User: The target is a polyketide cyclase/dehydrase/lipid transport protein from Gymnodinialimonas phycosphaerae: MIVMTVTARYRKDPDILFAEVLDFDMLRRDLGGLVDYHGLPSGHAFEGQTYSFTPVLWTWFRFPEVHVTSLSIDATAREWRARSVSANMHEMHHLTRIVPDGDSCLWVDRYDMLGPPPGRLMRALSRHIQKAGHRRRRARDIRVKFERP

The starting design is a 73-residue minibinder: SSKEEVARAKAALEDVKTEIFQLLSDNDPFNDGDDGGNGEKLSPEDYRKRLADLVAQGAVAERKYRDAVAAAQ

Computed backbone of the complex, before any changes:
Amino acid sequence: MIVMTVTARYRKDPDILFAEVLDFDMLRRDLGGLVDYHGLPSGHAFEGQTYSFTPVLWTWFRFPEVHVTSLSIDATAREWRARSVSANMHEMHHLTRIVPDGDSCLWVDRYDMLGPPPGRLMRALSRHIQKAGHRRRRARDIRVKFERP
Amino acid sequence: SSKEEVARAKAALEDVKTEIFQLLSDNDPFNDGDDGGNGEKLSPEDYRKRLADLVAQGAVAERKYRDAVAAAQ
Repeated sequence: MIVMTVTARYRKDPDILFAEVLDFDMLRRDLGGLVDYHGLPSGHAFEGQTYSFTPVLWTWFRFPEVHVTSLSIDATAREWRARSVSANMHEMHHLTRIVPDGDSCLWVDRYDMLGPPPGRLMRALSRHIQKAGHRRRRARDIRVKFERP
Repeated sequence: SSKEEVARAKAALEDVKTEIFQLLSDNDPFNDGDDGGNGEKLSPEDYRKRLADLVAQGAVAERKYRDAVAAAQ
């Protein structure tokens, strides 16, 4: 089993940020051009939901289809647990949590990857994508604040 | 043969994918790697340049693979 954690800090209301975590349309927008999620649903994730998508990186690098089950969504704990299965990563457990920390909060993603050595390379790629997503999200949020009258 | 060209183009594409994965793995700041001190770690600028180059090579290799498959029809 390979474990990967990515953490990013936001100066944002934790409930607002958690709503953004659950928003598939924001995910698609934030990572557009880097990763396209063909088949990803619209709207917000909900407990018990099952869905699938095909990730395409850099417009040409197609990965196997991913099948996801939303195991639990706890708005009080600001926590989302999911299980995914794909040919290249086998079973992966994904935990997203928004953790208050003083006057800001932390967006934490933990991935438990149940794979042999290739899972380590997939860990590096997943980390790259998640970090890129946070860089783009934070830059957009800064721009919105400055552009508001 | 067209079958051999498809196989060659696919192998070239997979080689580029492997190089990309290796680059990402070698430059992961959270990789503690026992031989990390002996390994080569690129500056942020050199890492970005190398990744962009490999991504561009991947696009070309993917196009050649698609063209080879189409020609074999």

Where do they meet?

Reply: The binder's two helices gather around an aromatic target loop carrying Trp58, Trp60 and Phe61. Its first helix also meets Leu121 and Leu125 on a target helix, and its connecting loop reaches target Arg127. All complexes here are computer models, so every binding outcome is predicted rather than measured.

User: What does changing binder Gly58 to Leu do?

Reply: Gly58, in the second helix, only grazes target Trp60. Predicted affinity decreases sharply with leucine, so the starting design remains the parent. No reliable pose emerges, perhaps because a side chain here crowds the target loop.

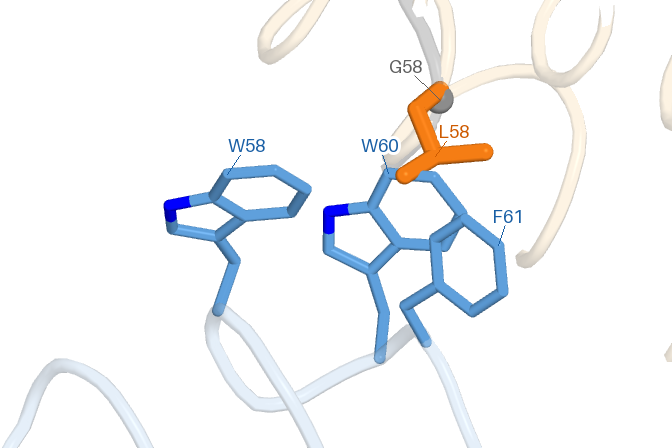
Gly58 to Leu on the parent's pose near target Trp58, Trp60 and Phe61, with the old residue gray, the new orange and the target's blue. In every panel, a dashed line is a polar contact in that particular model; the text follows the consensus of the predictions, so the two can differ.

User: What about Ser25 to Phe with Ala59 to Lys?

Reply: Ser25, in the first helix, brushes target Leu121, while Ala59, in the second, rests against target Trp60. This variant ranks better and becomes the parent. Phe25 lies against target Arg120 and Leu121, Lys59 keeps the Trp60 contact, and binder Asn31 gains a hydrogen bond to target Arg123. Extra buried surface may help, but neither substitution can be credited alone.

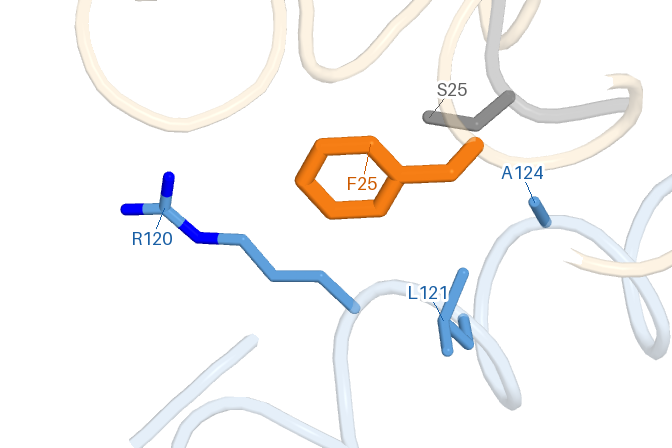
Ser25 to Phe, with target Arg120, Leu121 and Ala124.

User: And Gly36 to Trp with Val55 to Leu?

Reply: Gly36, in the loop, has no lasting target contact. Val55, in the second helix, touches target Trp58 and makes a backbone hydrogen bond to Trp60. The pair ranks far worse and is dropped. The model cannot place this binder with confidence, and either larger side chain could be responsible.

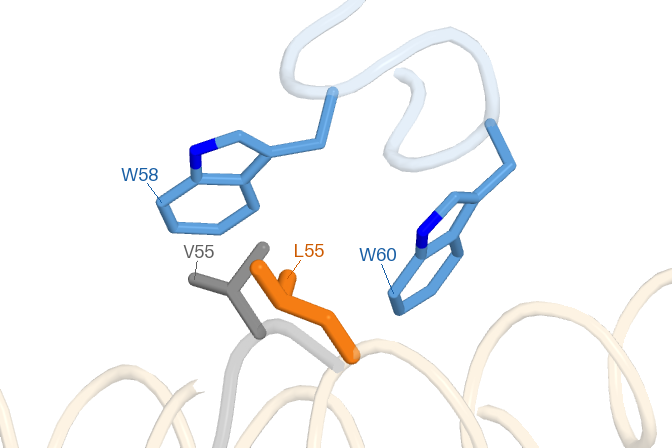
Val55 to Leu, with target Trp58 and Trp60.

User: How does Lys17 to Tyr fare?

Reply: Lys17, in the first helix, lies against target Trp60 and Phe61. With tyrosine, the binder is much less likely to bind, by the model, and has no dependable pose. A slender, positive lysine may suit those aromatic faces better than a rigid ring.

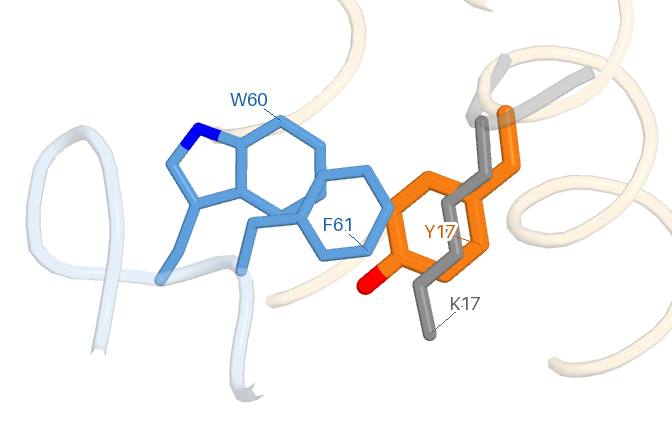
Lys17 to Tyr on the parent's pose, with target Trp60 and Phe61.

User: What about Asp28 to Lys?

Reply: From the binder loop, Asp28 forms salt bridges with target Arg123 and Arg127 and touches Ala124. The substitution is predicted to weaken binding greatly. No convincing complex forms, plausibly because lysine brings positive charge up to the arginines.

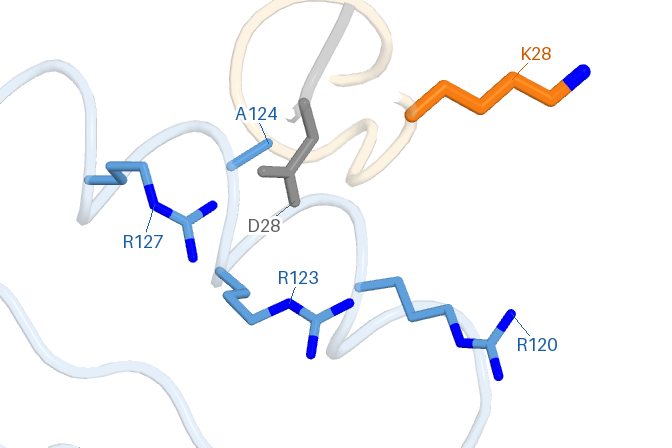
Asp28 to Lys on the parent's pose, with target Arg120, Arg123, Ala124 and Arg127.

User: And Phe21 to Leu?

Reply: Phe21, in the first helix, contacts target Phe61, Phe63 and Leu121. Predicted affinity increases, making this the new parent. Leu21 keeps Phe61 and Leu121 but gives up Phe63. The contacts alone don't explain the gain, though a smaller side chain may fit more comfortably.

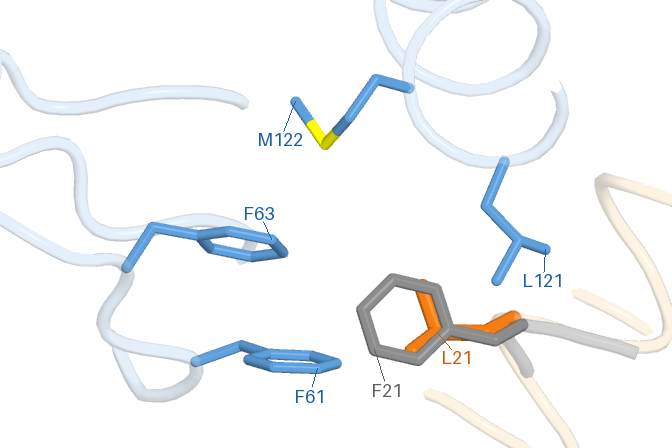
Phe21 to Leu, with target Phe61, Phe63, Leu121 and Met122.

User: What happens with Leu24 to Gly plus Tyr47 to Val?

Reply: Leu24, in the first helix, sits against target Leu125, and Tyr47, in the second, skims target His128. The modelled interaction gets weaker, so both are retained. The variant binds in a different pose, with Gly24 just reaching target Trp58 and Trp60 and Val47 making no steady contact. Lost hydrophobic bulk at either position could explain it.

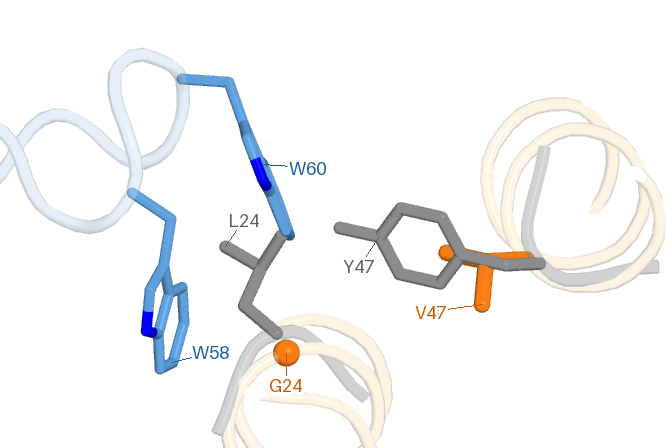
Leu24 to Gly and Tyr47 to Val, the parent overlaid on the variant's pose, with target Trp58 and Trp60.

User: And Leu24 to Phe?

Reply: This replaces the leucine against target Leu125, and the variant ranks far worse. Phe24 reaches target Trp58, Leu125 and His128, and binder Asn31 gains a hydrogen bond to target Arg120. These added contacts don't account for the decline; the ring may fit awkwardly.

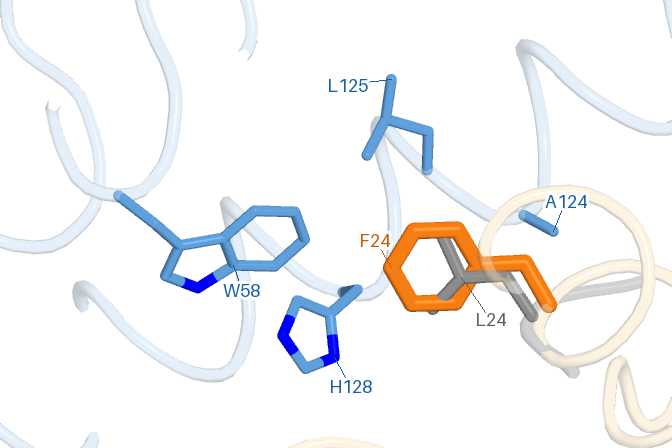
Leu24 to Phe, with target Trp58, Ala124, Leu125 and His128.

User: What about Phe25 to Trp with Asn31 to Trp?

Reply: In this parent, Phe25 leans on target Arg120, and loop residue Asn31 hydrogen-bonds to target Arg123. Predicted affinity decreases, and the parent stands. Both tryptophans settle against Arg120, while binder Leu21 loses target Phe61 and binder Phe30 loses Arg123. The large rings may displace their neighbours, and the missing hydrogen bond may also matter.

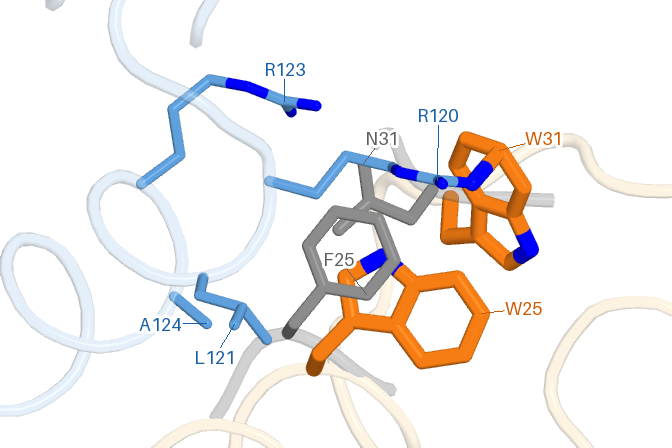
Phe25 to Trp and Asn31 to Trp, with target Arg120, Leu121, Arg123 and Ala124.

User: How about Lys17 to Leu with Phe25 to Ser?

Reply: Lys17 touches target Trp60 and Phe61, and Phe25 touches target Arg120. By the model, this variant is far less likely to bind. It has no trustworthy pose, and the loss of either the lysine or the ring could contribute.

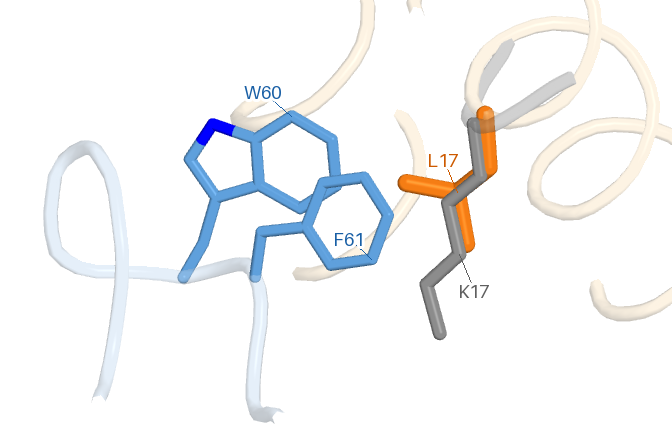
Lys17 to Leu on the parent's pose, with target Trp60 and Phe61.

User: What does Leu24 to Glu do?

Reply: Leu24 makes a hydrophobic contact with target Leu125. Glutamate is predicted to weaken binding severely. The model finds no secure placement, probably because burying a charge against a nonpolar patch is costly.

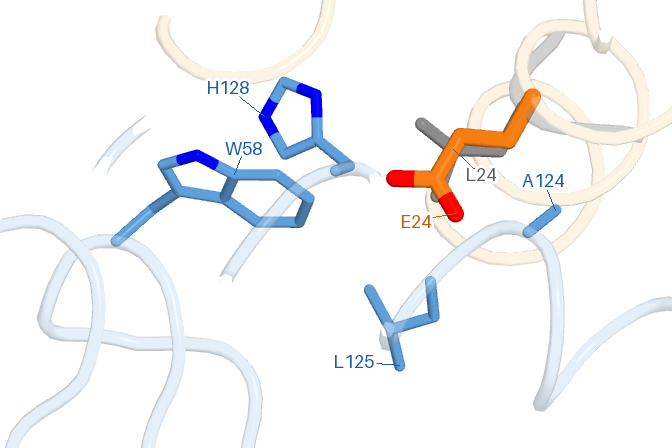
Leu24 to Glu on the parent's pose, with target Trp58, Ala124, Leu125 and His128.

User: And Lys17 to Val?

Reply: Lys17 again starts against target Trp60 and Phe61. The modelled interaction gets much weaker. Val17 holds no steady contact, and the pose shifts: binder Leu21 trades target Phe61 for Leu125, and binder Asp28 loses target Ala124 and its salt bridge to Arg123. Valine is probably too short, and the tyrosine result suggests that flexibility or charge matters too.

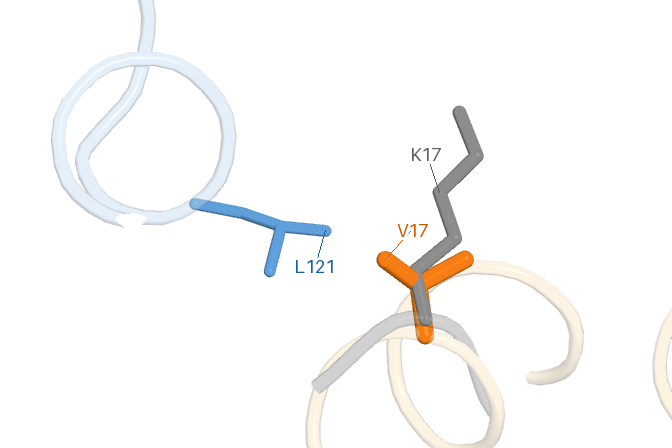
Lys17 to Val, the parent overlaid on the variant's pose, with target Leu121.

User: What about Leu21 to Ile?

Reply: Leu21 nestles against target Phe61 and Leu121. Its isomer ranks worse, so leucine stays. Ile21 keeps both partners, while binder Asp28 loses target Ala124 and binder Asn31 gains a hydrogen bond to target Arg120. Branching nearer the backbone may alter how the helix sits.

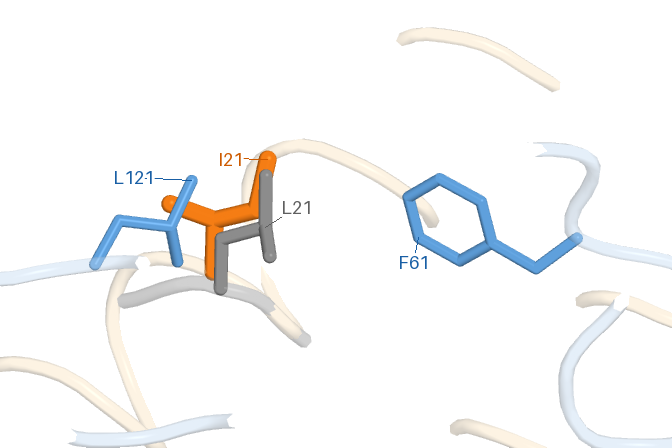
Leu21 to Ile, with target Phe61 and Leu121.

User: And Phe30 to Glu?

Reply: Phe30, in the binder loop, lies along target Arg123 and Arg127. The substitution is predicted to strengthen binding, and this variant becomes the parent. Glu30 keeps both contacts and adds salt bridges to both arginines, while the bridge from binder Asp28 moves from Arg123 to Arg127. Charge complementarity is the likely benefit.

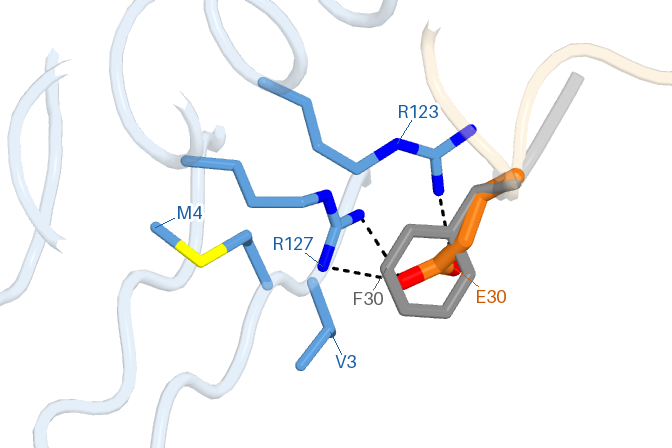
Phe30 to Glu, with target Val3, Met4, Arg123 and Arg127.

User: How does Gly58 to Asp fare?

Reply: Binder Gly58 has only glancing contact with target Trp60. Predicted affinity decreases steeply. Asp58 still just brushes Trp60, but the binder adopts a different pose. Together with the leucine result, this suggests that the parent's pose leaves little room for a side chain here.

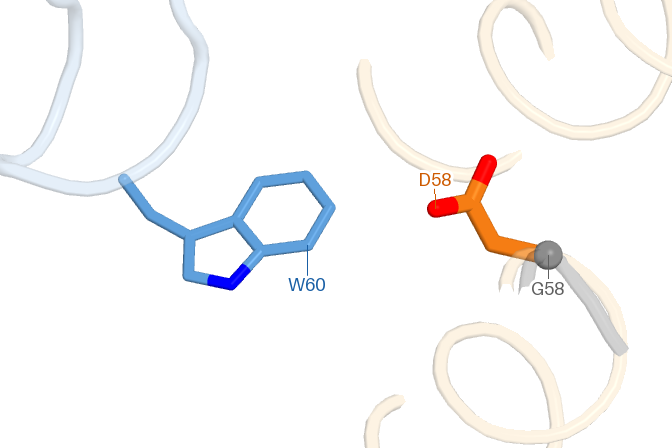
Gly58 to Asp, the parent overlaid on the variant's pose, with target Trp60.

User: What about Leu24 to Ala with Glu30 to Ile?

Reply: Leu24 now touches target Leu125 and His128, and Glu30 pairs with target Arg123 and Arg127. The variant ranks far worse and is set aside. It has no credible pose, which could reflect reduced hydrophobic packing, lost salt bridges or both.

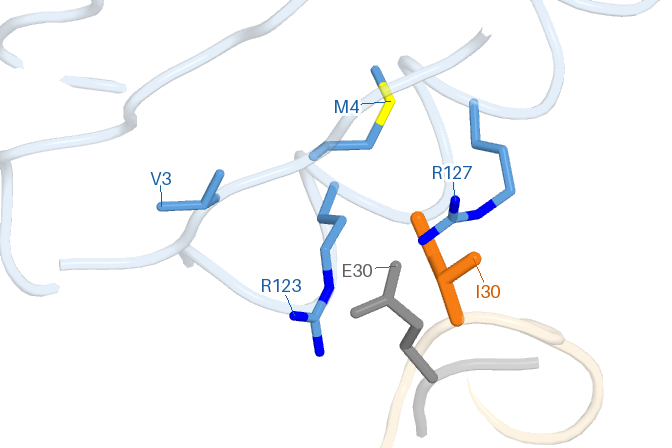
Glu30 to Ile on the parent's pose, with target Val3, Met4, Arg123 and Arg127.

User: And Asp28 to Thr with Val55 to Leu?

Reply: Asp28 touches target Ala124 and bridges to Arg127; Val55 meets target Trp58 and hydrogen-bonds through the backbone to Trp60. The modelled interaction gets far weaker. Thr28 has no stable contact, while Leu55 keeps valine's interactions and also presses on Trp60.

Elsewhere, binder Ile20 gains target Phe61, binder Leu21 gains target Met122, binder Leu24 leaves target Leu125 and His128 for Trp58, and binder Pro29 loses target Arg127. The hold on the target helix seems to loosen, though neither substitution is isolated.

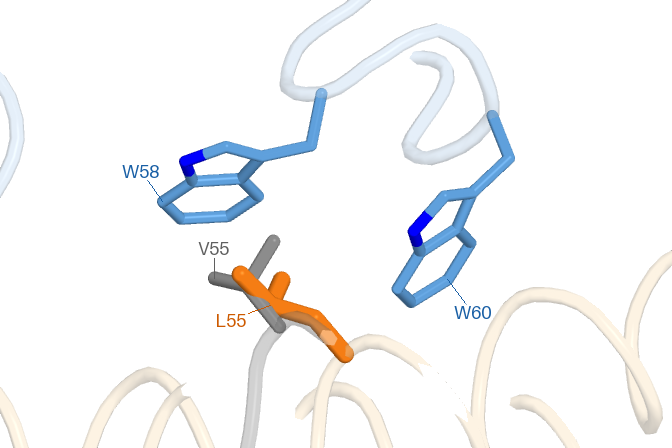
Val55 to Leu, with target Trp58 and Trp60.

User: What does Val55 to Gln do?

Reply: Val55 supplies that Trp58 contact and the backbone hydrogen bond to target Trp60. Glutamine makes binding much less likely, by the model. It keeps Trp58 but loses the hydrogen bond. Binder Ile20 and Leu21 gain target Phe61 and Leu125, respectively, while binder Asp28, Pro29 and Glu30 lose packing against target Ala124, Arg127 and Arg123. A compact, nonpolar side chain probably seats the binder better.

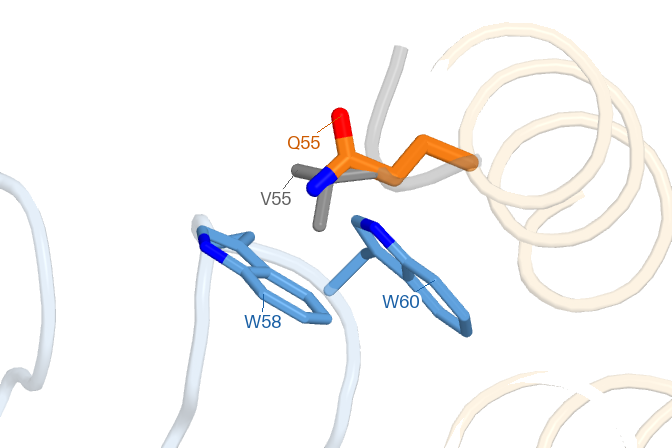
Val55 to Gln, with target Trp58 and Trp60.

User: And Asp28 to Glu with Gly58 to Ser?

Reply: Asp28 contacts target Ala124 and Arg127, and Gly58 grazes target Trp60. Predicted affinity decreases greatly, leaving the parent unchanged. No reliable pose is found. Charge is preserved, so the longer acid, the added side chain at binder position 58, or both may be poorly accommodated.

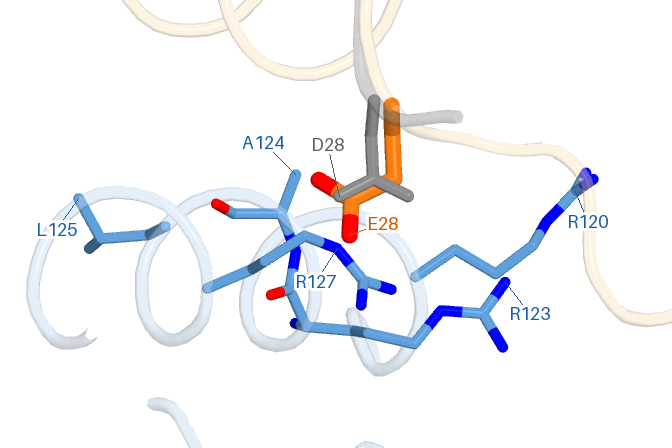
Asp28 to Glu on the parent's pose, with target Arg120, Arg123, Ala124, Leu125 and Arg127.

User: Which design ranks best overall?

Reply: The one combining Phe21 to Leu, Ser25 to Phe, Phe30 to Glu and Ala59 to Lys. It ranks far better than the start, and its interface is predicted with confidence.

Its sequence is: SSKEEVARAKAALEDVKTEILQLLFDNDPENDGDDGGNGEKLSPEDYRKRLADLVAQGKVAERKYRDAVAAAQ

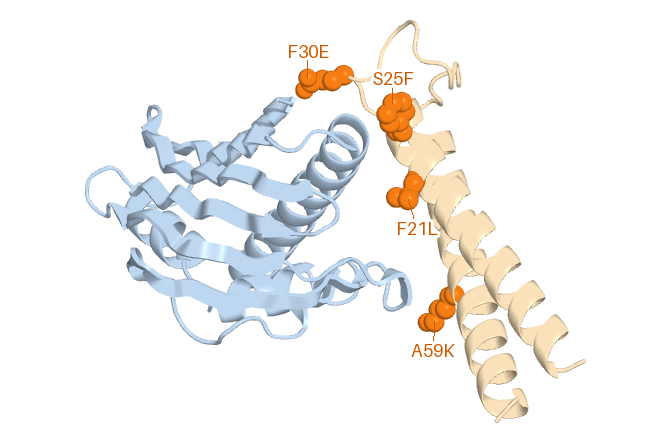
The whole final complex, with the target pale blue, the binder pale orange and side chains that differ from the start as orange spheres.

User: What does this target want from a binder?

Reply: The predictions favor a close fit around target Trp58, Trp60 and Phe61, with a long, flexible Lys17, a compact Val55 and a minimal Gly58 on the binder. Binder Leu13, Ile20, Leu51 and Glu62 also line this patch, though no variant tests them.

Against target Leu121 and Leu125, they favor leucines at binder positions 21 and 24. Binder Phe25 and Lys59 are supported only as a pair. Facing target Arg123 and Arg127, they favor an acidic binder loop with Asp28 and Glu30, alongside a hydrogen bond from Asn31.

In the binder, they argue against positive charge at 28, a side chain at 58, a ring or an acid at 24, glutamine at 55, and replacing Lys17. Matching shape and charge appears to count for more than adding contacts.